# Reshaping a Nanobody Interface on a *Paenibacillus* DUF4183 Protein

Target, a DUF4183 domain-containing protein from *Paenibacillus*: MIQRYFFIPSIDVTLSEEWRLSAGQFTDDSGKTIERFQSVGKKGYYNLFINGVIQAGGLFDVSKDALYIKRTGTTILAGTPIIIESIKIKAYIV

Starting binder, a nanobody: QVQLVESGGGLVQPGGSLRLSCAASGSTAKIILMGWYRQAPGKQRELVAHILGEGGAQYADSVKGRFTISRDNAKNTVYLQMNSLKPEDTAVYYCNERAYRYNPARPQLIPIYDSWGQGTQVTVSS

Modelled complex:
Amino acid sequence: MIQRYFFIPSIDVTLSEEWRLSAGQFTDDSGKTIERFQSVGKKGYYNLFINGVIQAGGLFDVSKDALYIKRTGTTILAGTPIIIESIKIKAYIV
Amino acid sequence: QVQLVESGGGLVQPGGSLRLSCAASGSTAKIILMGWYRQAPGKQRELVAHILGEGGAQYADSVKGRFTISRDNAKNTVYLQMNSLKPEDTAVYYCNERAYRYNPARPQLIPIYDSWGQGTQVTVSS
């Protein structure tokens, strides 16, 4: 089961330190604001896309309450879409 | 076509409050960023506040703590509550709606439209 979450920064963000984005900043596919990200369990995972480019798993963490993007020294421009995919895997997926 | 109708502008004394409203009609997208920009005489149009959904608010530094953006998705309406108004807040305030389509084959938001209201004048003066 895949859930998707969307955020669009209004100003440029320089990753001079870890950036915490609360789940309440995001919407789901329907445009509804969310309170927390879906838990993916032991076998599931998250993907992070910045401007359509998938990010290595070591560059971010997701908790139920926030996305954390690690310090890289780069700048995310205003208007750049940030997308989280939450992939929950059930025992019968082949 | 999206139509944006602003209301609530006017003349107010320094320290006063105003509430702007922007009603949107004709929206067909699900991922919608709405907000307010302002333009003072002789200046460029600048961001005041954006909201994604009903809770993802973002503000310009000059208005943080004084202005609050909110959105009622059921009414397709965005609001700007402006408190502690200063003469520097005098401007034409424009409602903006940006809409996106999600492409699941390439996880990407694709812009559909970027629409503007006609503007409403806010004047803060003794």
């Amino acid at each position: 089961m895949i859930q998707r979450y969307f955020f669009i920064p209004s100003i440029d963000v320089t990753l001079s330190e870890e950036w915490r984005l609360s789940a309440g900043q995001f919407t789901d596919d329907s445009g509804k604001t969310i309170e927390r990200f879906q838990s993916v369990g032991k076998k599931g995972y998250y993907n992070l896309f910045i401007n359509g480019v998938i990010q290595a798993g070591g560059l971010f963490d997701v908790s139920k309450d926030a996305l954390y993007i690690k310090r890289t020294g780069t700048t995310i421009l205003a208007g750049t879409p940030i997308i989280i995919e939450s992939i929950k895997i059930k025992a019968y997926i082949v | 076509q999206v139509q944006l109708v602003e209301s609530g502008g006017g003349l107010v004394q320094p320290g006063g409050s105003l509430r702007l409203s922007c009603a949107a009609s004709g929206s067909t997208a699900k991922i919608i960023l709405m907000g307010w920009y302002r333009q003072a005489p002789g200046k460029q149009r600048e961001l005041v506040a954006h909201i994604l959904g009903e809770g993802g608010a973002q503000y310009a530094d000059s208005v943080k703590g004084r202005f609050t953006i909110s959105r009622d998705n059921a009414k397709n309406t965005v609001y700007l509550q402006m408190n502690s108004l200063k003469p520097e807040d005098t401007a034409v305030y424009y409602c903006n709606e940006r809409a996106y389509r999600y492409n699941p084959a390439r996880p990407q938001l694709i812009p559909i439209y970027d629409s503007w209201g006609q503007g409403t004048q806010v004047t803060v003066s003794s």

## The site and the starting interface

Residues are numbered sequentially along each chain as shown, not by an antibody scheme. Every structure and every judgment of binding here was computed, and nothing was measured in the laboratory.

The target offered two kinds of surface. One was largely hydrophobic: F6, F7, F49 and I83 on strands, with I8, P9 and P81 in loops. The other was a polar loop running from T27 to E35, with acidic D28 and D29 and basic K32. R4 added a positive charge beside the hydrophobic residues.

In the starting model, the nanobody's L109 nestled against target F6, I8 and P81, while I31, L33 and Y100 covered F6 or I8. Binder Q58 made hydrogen bonds around target I8 and S10, and H50 also bonded to S10. Y102 reached target R4, F6 and I83. Binder E54 and G55 used their backbones to hydrogen-bond target T33.

Each mutant below was compared with the parent, the best design up to that point. A mutant became the new parent only if its predicted affinity rose; otherwise the parent was kept.

## L109M

Changing L109 to methionine in CDR3 made predicted affinity fall sharply. The parent leucine contacted target F6, I8 and P81, but the mutant's modelled placement was too uncertain to say what M109 touched. Methionine is also nonpolar, so a simple loss of hydrophobic character does not account for the drop, and the contacts leave it unexplained.

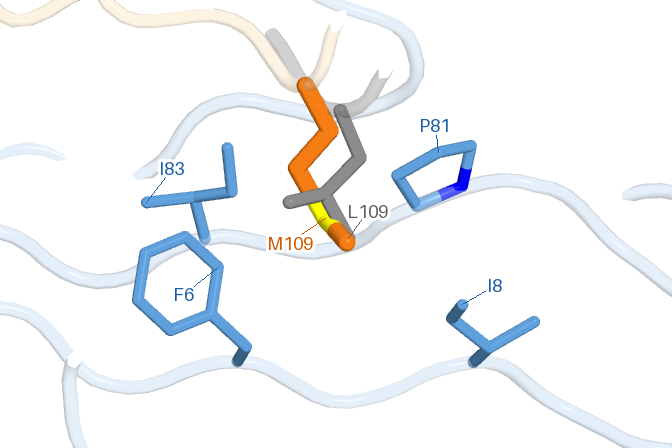
L109M in close-up, with the old side chain in gray, the new one in orange and target residues F6, I8, P81 and I83 in blue. Here and below, any dashes link polar atoms that lie close in one sampled model; the text goes by what most predictions agree on, which may be fewer bonds.

## K30S

With CDR1 residue K30 mutated to serine, the nanobody was expected to be a weaker binder. Lysine had lain against target S30. The new serine still did, and its side chain also hydrogen-bonded the backbone of target D29. Elsewhere, L52 gained contact with target F6 and L109 with I83, but the backbone hydrogen bonds from E54 and G55 to target T33 disappeared. Serine also lacks lysine's positive charge, which may have suited a loop containing D28 and D29.

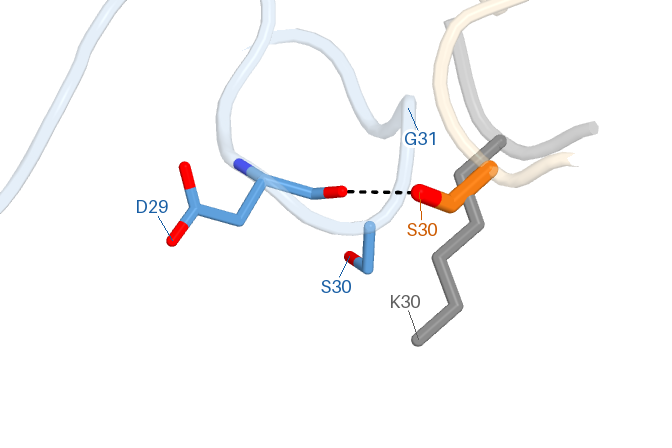
K30S beside target residues D29, S30 and G31.

## Y102H

The Y102H mutant, altered in CDR3, was superior by the score and became the new parent. Y102 had hydrogen-bonded target R4 and contacted R4, F6 and I83; H102 touched F6 and D29 instead. Around it, the backbones of L52 and P104 gained hydrogen bonds to target T33 and R4 respectively, and P107 came to rest on R4. These gains may have offset the smaller reach of histidine, though the contacts do not settle the matter.

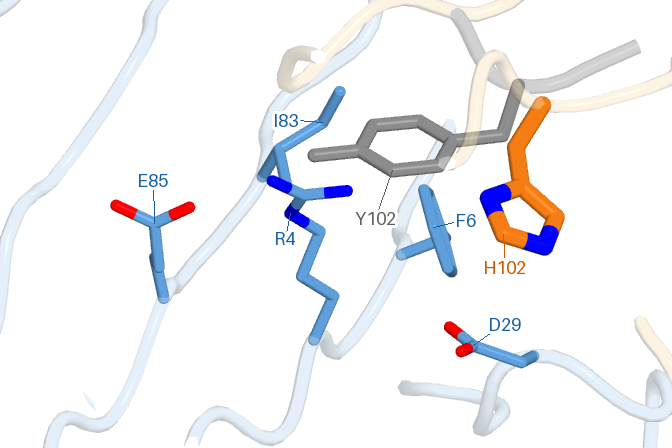
Y102H with target residues R4, F6, D29, I83 and E85.

## G55R + A57T + H102Y

This mutant combined two CDR2 mutations, G55R and A57T, with a return from histidine to tyrosine at 102. Predicted affinity rose again, so all three mutations were carried forward.

R55 kept the backbone hydrogen bond to target T33 that G55 had made, and its side chain added contact with T33. T57 preserved the backbone hydrogen bond from position 57 to target Q25. Y102 regained contact with R4 and I83, kept F6 and gave up D29. Nearby, E54 gained side-chain hydrogen bonds to T33, while P104 lost its bond to R4 and P107 its contacts with R4 and I83. Arginine's long side chain could plausibly cover more of the polar loop than glycine, but the three mutations were never separated, so none can claim the gain.

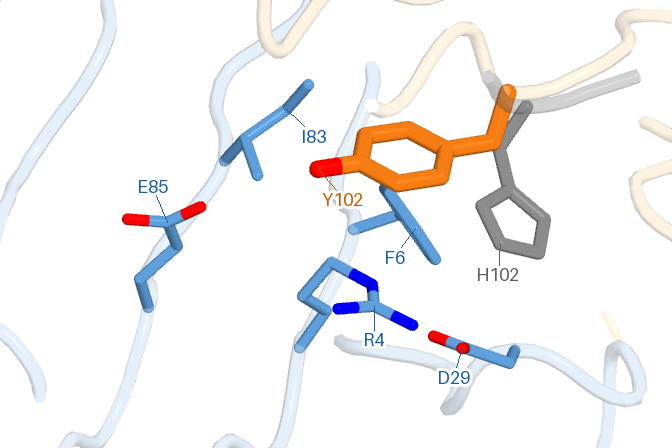
H102Y with target residues R4, F6, D29, I83 and E85.

## L52S + T57W + L109R

Two CDR2 mutations, L52S and T57W, joined L109R in CDR3, and the mutant was expected to be a far weaker binder. In the parent, L52 covered target F7 and T27 and made a backbone hydrogen bond to T33; T57 bonded Q25 through its backbone; and L109 sat on F6, I8 and P81. The mutant's placement was too unsure to show what replaced these contacts. A charged arginine is likely to be a poor match for the hydrophobic residues around L109, but the other two mutations could also have contributed.

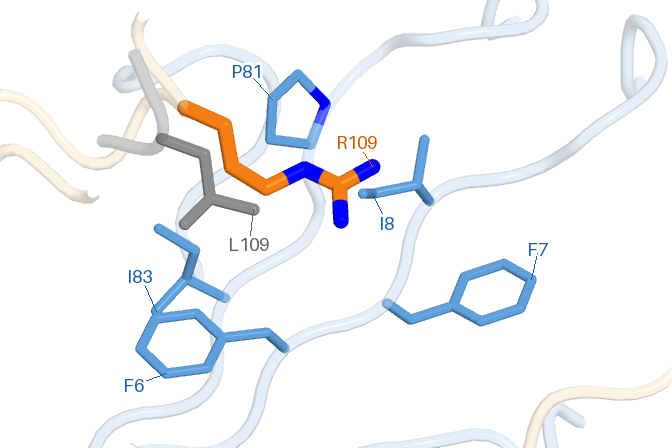
L109R laid onto the earlier design's pose, with target residues F6, F7, I8, P81 and I83.

## Q58L

Replacing Q58 in CDR2 with leucine caused a large fall in predicted affinity. Q58 had touched target F7, P9 and S10, and its side chain had hydrogen-bonded S10 as well as the backbones of I8 and S10. L58 held no lasting contact with the target, and E54 lost its side-chain hydrogen bonds to T33. The likely reason is polarity: leucine's side chain cannot form the hydrogen bonds that glutamine's amide made.

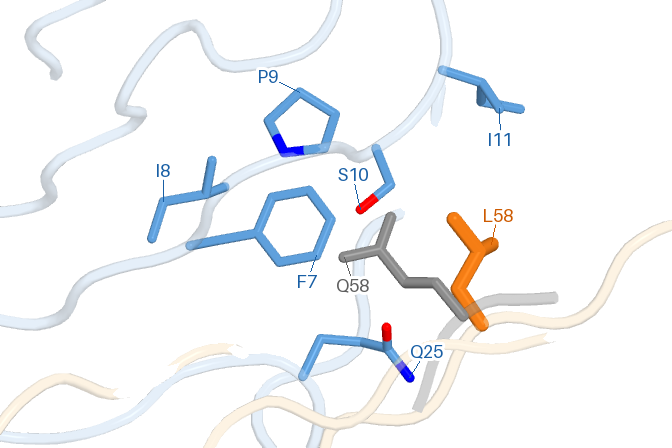
Q58L with target residues F7, I8, P9, S10, I11 and Q25.

## P107N + Q108T + P111R

Three mutations in CDR3 produced a mutant with higher predicted affinity, and it became the parent. N107 rested on target F49, just as P107 had. Q108 had been in contact with G52, whereas T108 had only slight contacts with N51, G52, P81 and I83. Neither P111 nor R111 held a steady contact. Away from the mutations, framework residue L47 gained contact with target I11. These modest changes do not explain the improvement, nor do they show which mutation mattered.

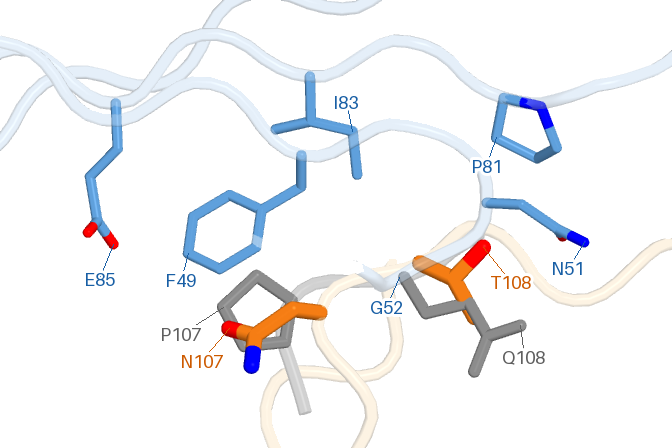
P107N and Q108T with target residues F49, N51, G52, P81, I83 and E85.

## L52W + R55T + R106G

The mutant carrying L52W and R55T in CDR2 and R106G in CDR3 was far inferior by the score. W52 covered target F6, I8 and T27, but lost the parent's contact with F7 and its backbone hydrogen bond to T33. R55 had contacted T33, bonded it through its backbone, and bonded the backbone of I34 through its side chain; T55 only grazed T33. G106 traded a faint contact with G52 for equally faint ones with R4 and I83.

Y102 gained a hydrogen bond and contact with D29, and N107 reached G52. Against that, K30 lost S30, L47 lost I11, and E54 lost its bond to the T33 backbone. Threonine's shorter side chain may have been unable to replace arginine's reach, although the mutations were tested only together.

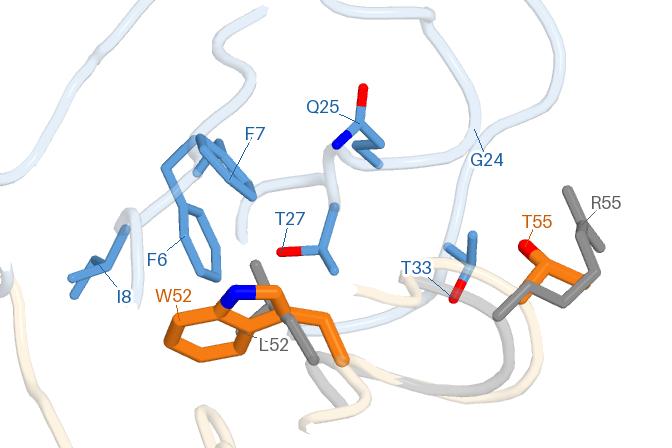
L52W and R55T with target residues F6, F7, I8, G24, Q25, T27 and T33.

## L33F + R106G + L109V

Predicted affinity dropped steeply when L33F in CDR1 was combined with R106G and L109V in CDR3. F33 still rested on target I8, and G106 kept the parent's slight contact with G52. V109 retained F6 and P81 but lost I8, while L52 lost F7. Valine is smaller than leucine, which may explain the reduced coverage at 109, but not necessarily the whole fall.

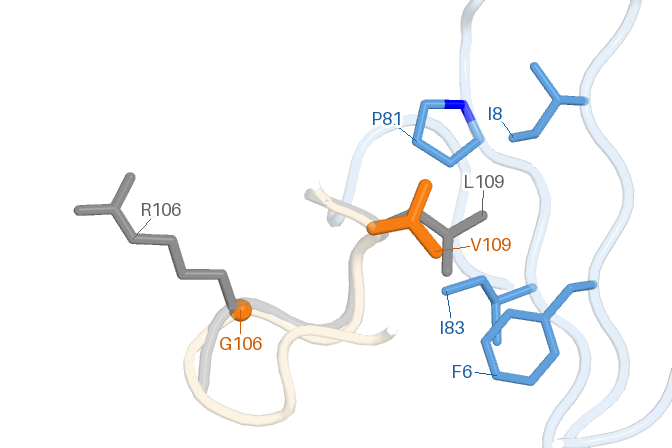
L109V and R106G with target residues F6, I8, P81 and I83.

## N107H

Mutating N107 in CDR3 to histidine left predicted affinity essentially unchanged, so the parent stayed in place. Both side chains contacted target F49. Either polar residue seems acceptable beside this aromatic ring, which fits the unchanged score.

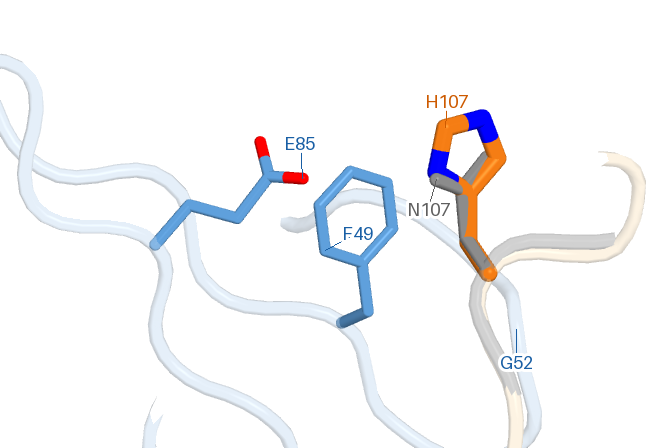
N107H with target residues F49, G52 and E85.

## L52G

Cutting L52 in CDR2 back to glycine made no clear difference to predicted affinity, and the parent was retained. The side-chain contacts with target F7 and T27 vanished, but the backbone hydrogen bond to T33 remained. That bond does not depend on a side chain, so its survival may help explain why the loss of leucine cost so little.

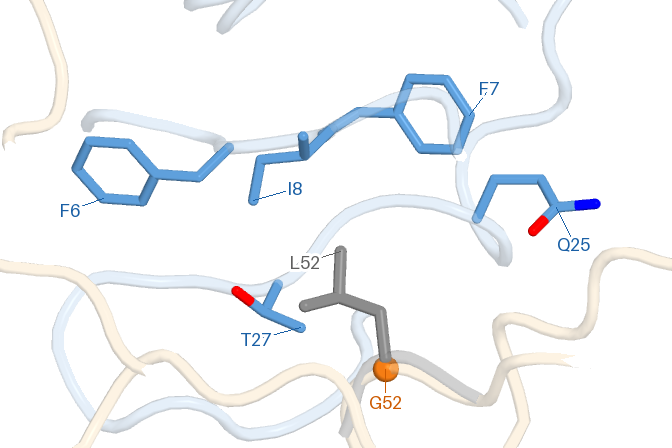
L52G with target residues F6, F7, I8, Q25 and T27.

## G53R + G56D + Y59R

With G53R, G56D and Y59R introduced together in CDR2, the mutant was expected to be a much weaker binder. All three parent residues had touched the target only lightly: G53 near T27, G31 and T33; G56 near G24, Q25 and T33; and Y59 near I11. The mutant's position was too uncertain for its new contacts to be read. Added bulk and charge may have fitted poorly here, but the model cannot say at which position.

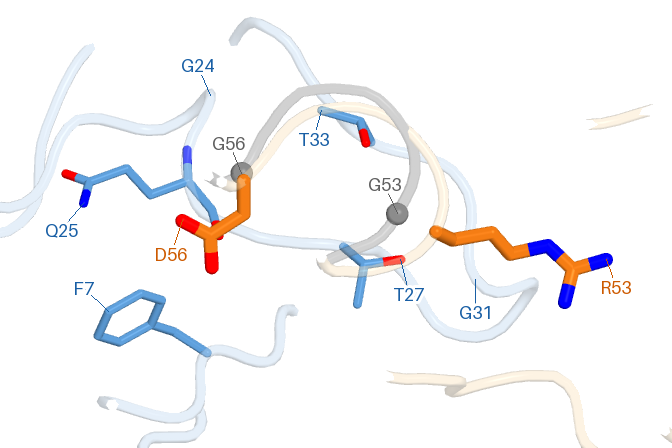
G56D and G53R with target residues F7, G24, Q25, T27, G31 and T33.

## L33Y + G56D + Y59H

The combination of L33Y in CDR1 with G56D and Y59H in CDR2 was far inferior to the parent by the score. Y33 kept contact with target I8 and added a side-chain hydrogen bond to its backbone. D56 settled against G24 and Q25, more firmly than G56 had. H59, however, lost the slight contact Y59 had made with I11.

L47 also lost I11, L52 its backbone hydrogen bond to T33, and E54 its side-chain bond to the T33 backbone. Histidine's smaller size may account for the contact lost at 59; the overall result cannot be assigned to one mutation.

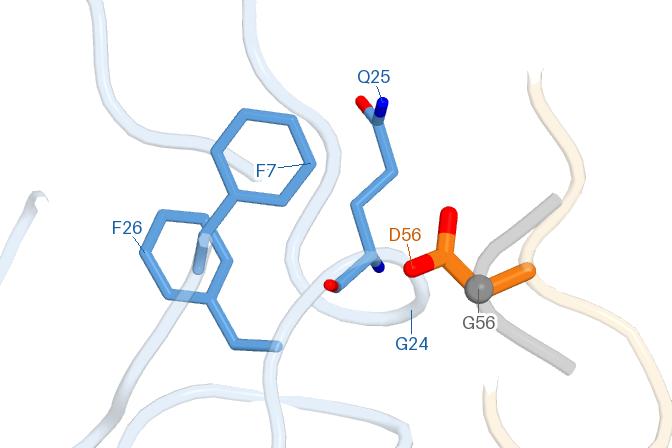
G56D with target residues F7, G24, Q25 and F26.

## G53Y + Y59A + Y100F

Two CDR2 mutations, G53Y and Y59A, were paired with Y100F in CDR3, and predicted affinity fell by a large margin. Y53 made fuller contact with target G31, K32 and T33 than G53 had, and F100 remained on I8. A59 no longer held I11, probably because alanine is so small. L47 lost I11 too, and L52 lost both F7 and its backbone bond to T33. New aromatic contact at 53 therefore did not ensure a better prediction, though which mutation did the harm is unknown.

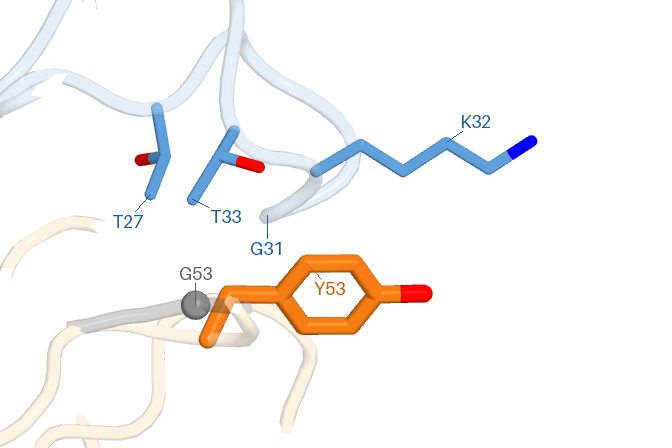
G53Y with target residues T27, G31, K32 and T33.

## L52S + G56Y + Y59W

This CDR2 triple mutant, L52S with G56Y and Y59W, was predicted to bind less strongly than the parent. S52 gave up F7, T27 and the backbone hydrogen bond to T33, keeping only faint contact with Q25 and T33. Y56 gained contact with F7 and Q25 plus a hydrogen bond to Q25, and W59 touched I11 as lightly as Y59 had.

Other losses were L47's contact with I11 and the backbone hydrogen bonds from R55 to T33 and T57 to Q25. The bulk of tyrosine at 56 may have gained its contacts at the expense of neighboring ones, but the mutations were not separated.

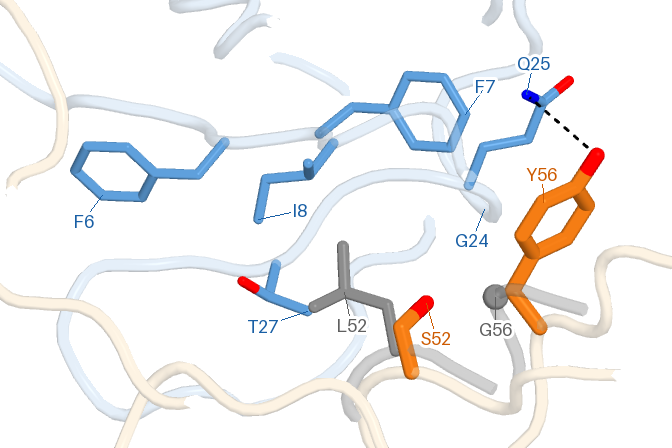
L52S and G56Y with target residues F6, F7, I8, G24, Q25 and T27.

## L109Y

Tyrosine in place of L109 in CDR3 made the nanobody inferior by the score. Y109 contacted target R4, F6 and I83 and hydrogen-bonded D29, but left I8 and P81, which L109 had covered. I31 gained D29 and Y100 gained F6. L52 exchanged F7 for F6, and Y102 lost F6 and its hydrogen bond to R4. Tyrosine is larger and more polar than leucine, so it may have displaced good neighboring contacts while making its own.

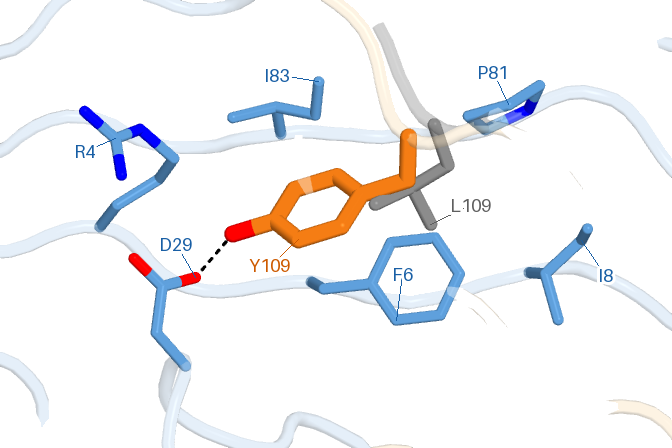
L109Y with target residues R4, F6, I8, D29, P81 and I83.

## L33I + Q58N + Y102A

Combining L33I in CDR1, Q58N in CDR2 and Y102A in CDR3 sent predicted affinity down sharply. I33 held target I8 as L33 had. N58 touched only S10, losing F7, P9 and all of Q58's hydrogen bonds. A102 kept F6 but lost R4, I83 and the hydrogen bond to R4, and L47 lost I11. Asparagine is shorter than glutamine, and alanine far smaller than tyrosine, so lost reach at both positions is a reasonable explanation, with their shares unknown.

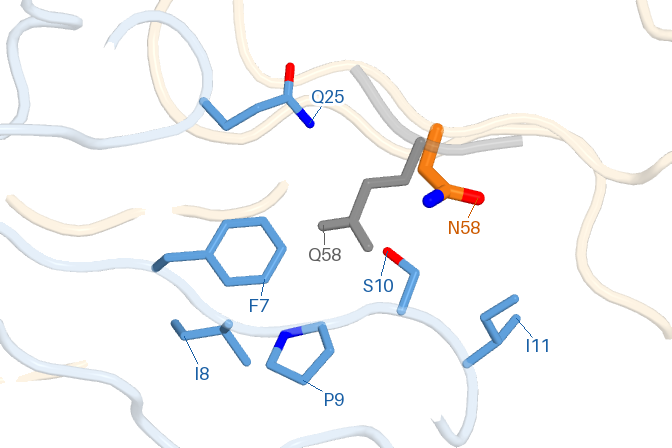
Q58N with target residues F7, I8, P9, S10, I11 and Q25.

## G56S

For the CDR2 mutation G56S, predicted affinity was nearly level with the parent's, and the parent was kept. S56 contacted target Q25, and its side chain hydrogen-bonded the Q25 backbone. In exchange, L47 lost I11, and the backbone hydrogen bonds from L52 to T33 and T57 to Q25 were lost. A small polar side chain was evidently tolerated in the model, perhaps because these gains and losses balanced.

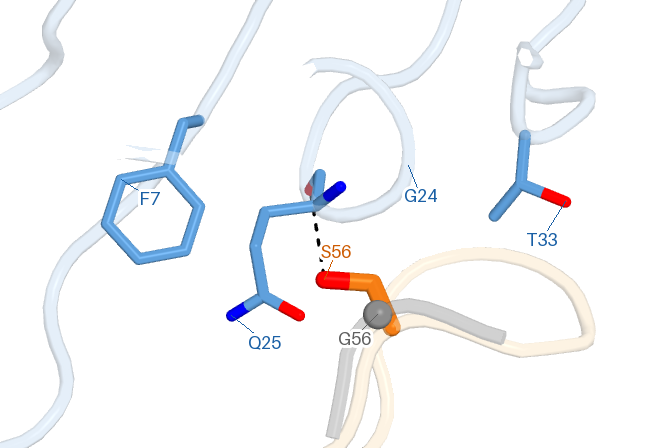
G56S with target residues F7, G24, Q25 and T33.

## The best design

The best design was the mutant formed by P107N + Q108T + P111R on the parent that already carried G55R and A57T. Position 102 was tyrosine, as at the start. Its predicted affinity was far above that of the starting nanobody.

Best binder sequence: QVQLVESGGGLVQPGGSLRLSCAASGSTAKIILMGWYRQAPGKQRELVAHILGERGTQYADSVKGRFTISRDNAKNTVYLQMNSLKPEDTAVYYCNERAYRYNPARNTLIRIYDSWGQGTQVTVSS

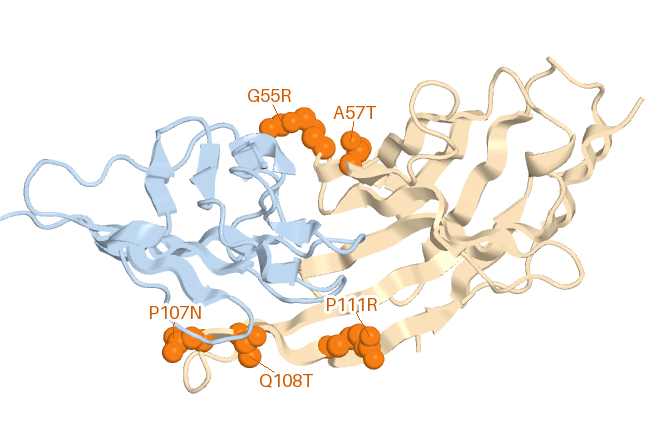
The whole final complex, with the target in pale blue, the binder in pale orange and side chains that differ from the start shown as orange spheres.

## What this target wants from a binder

The predictions favored a hydrophobic center with precise polar contacts around it. At 109, facing target F6, I8 and P81, leucine was the best residue tried. Methionine and tyrosine each lowered predicted affinity alone, and valine and arginine appeared only in weaker combinations. Hydrophobicity alone was therefore not enough.

Position 58 called for a side chain with both length and an amide. Glutamine served target I8 and S10; leucine failed alone, and asparagine appeared in a much weaker combination. At 30, lysine was favored over serine near the acidic loop.

Position 102 was less clear. Histidine improved on tyrosine in the starting background, yet tyrosine returned as part of a better combination. Alanine appeared only in a poor one. A ring that can reach F6 seems a sensible choice, with tyrosine also able to engage R4.

Along the T33 loop, E54 and R55 supplied polar contacts worth preserving, though arginine's own contribution was never isolated. At 52, the backbone bond to T33 may matter more than the side chain, since glycine was tolerated. Position 107 accepted asparagine or histidine against F49.

The predictions advise caution with bulk or charge at 53 and 56, where such changes appeared only in weaker combinations; serine at 56 was neutral. They also warn against judging a mutation by its new contacts alone, because several mutants gained some and still scored worse.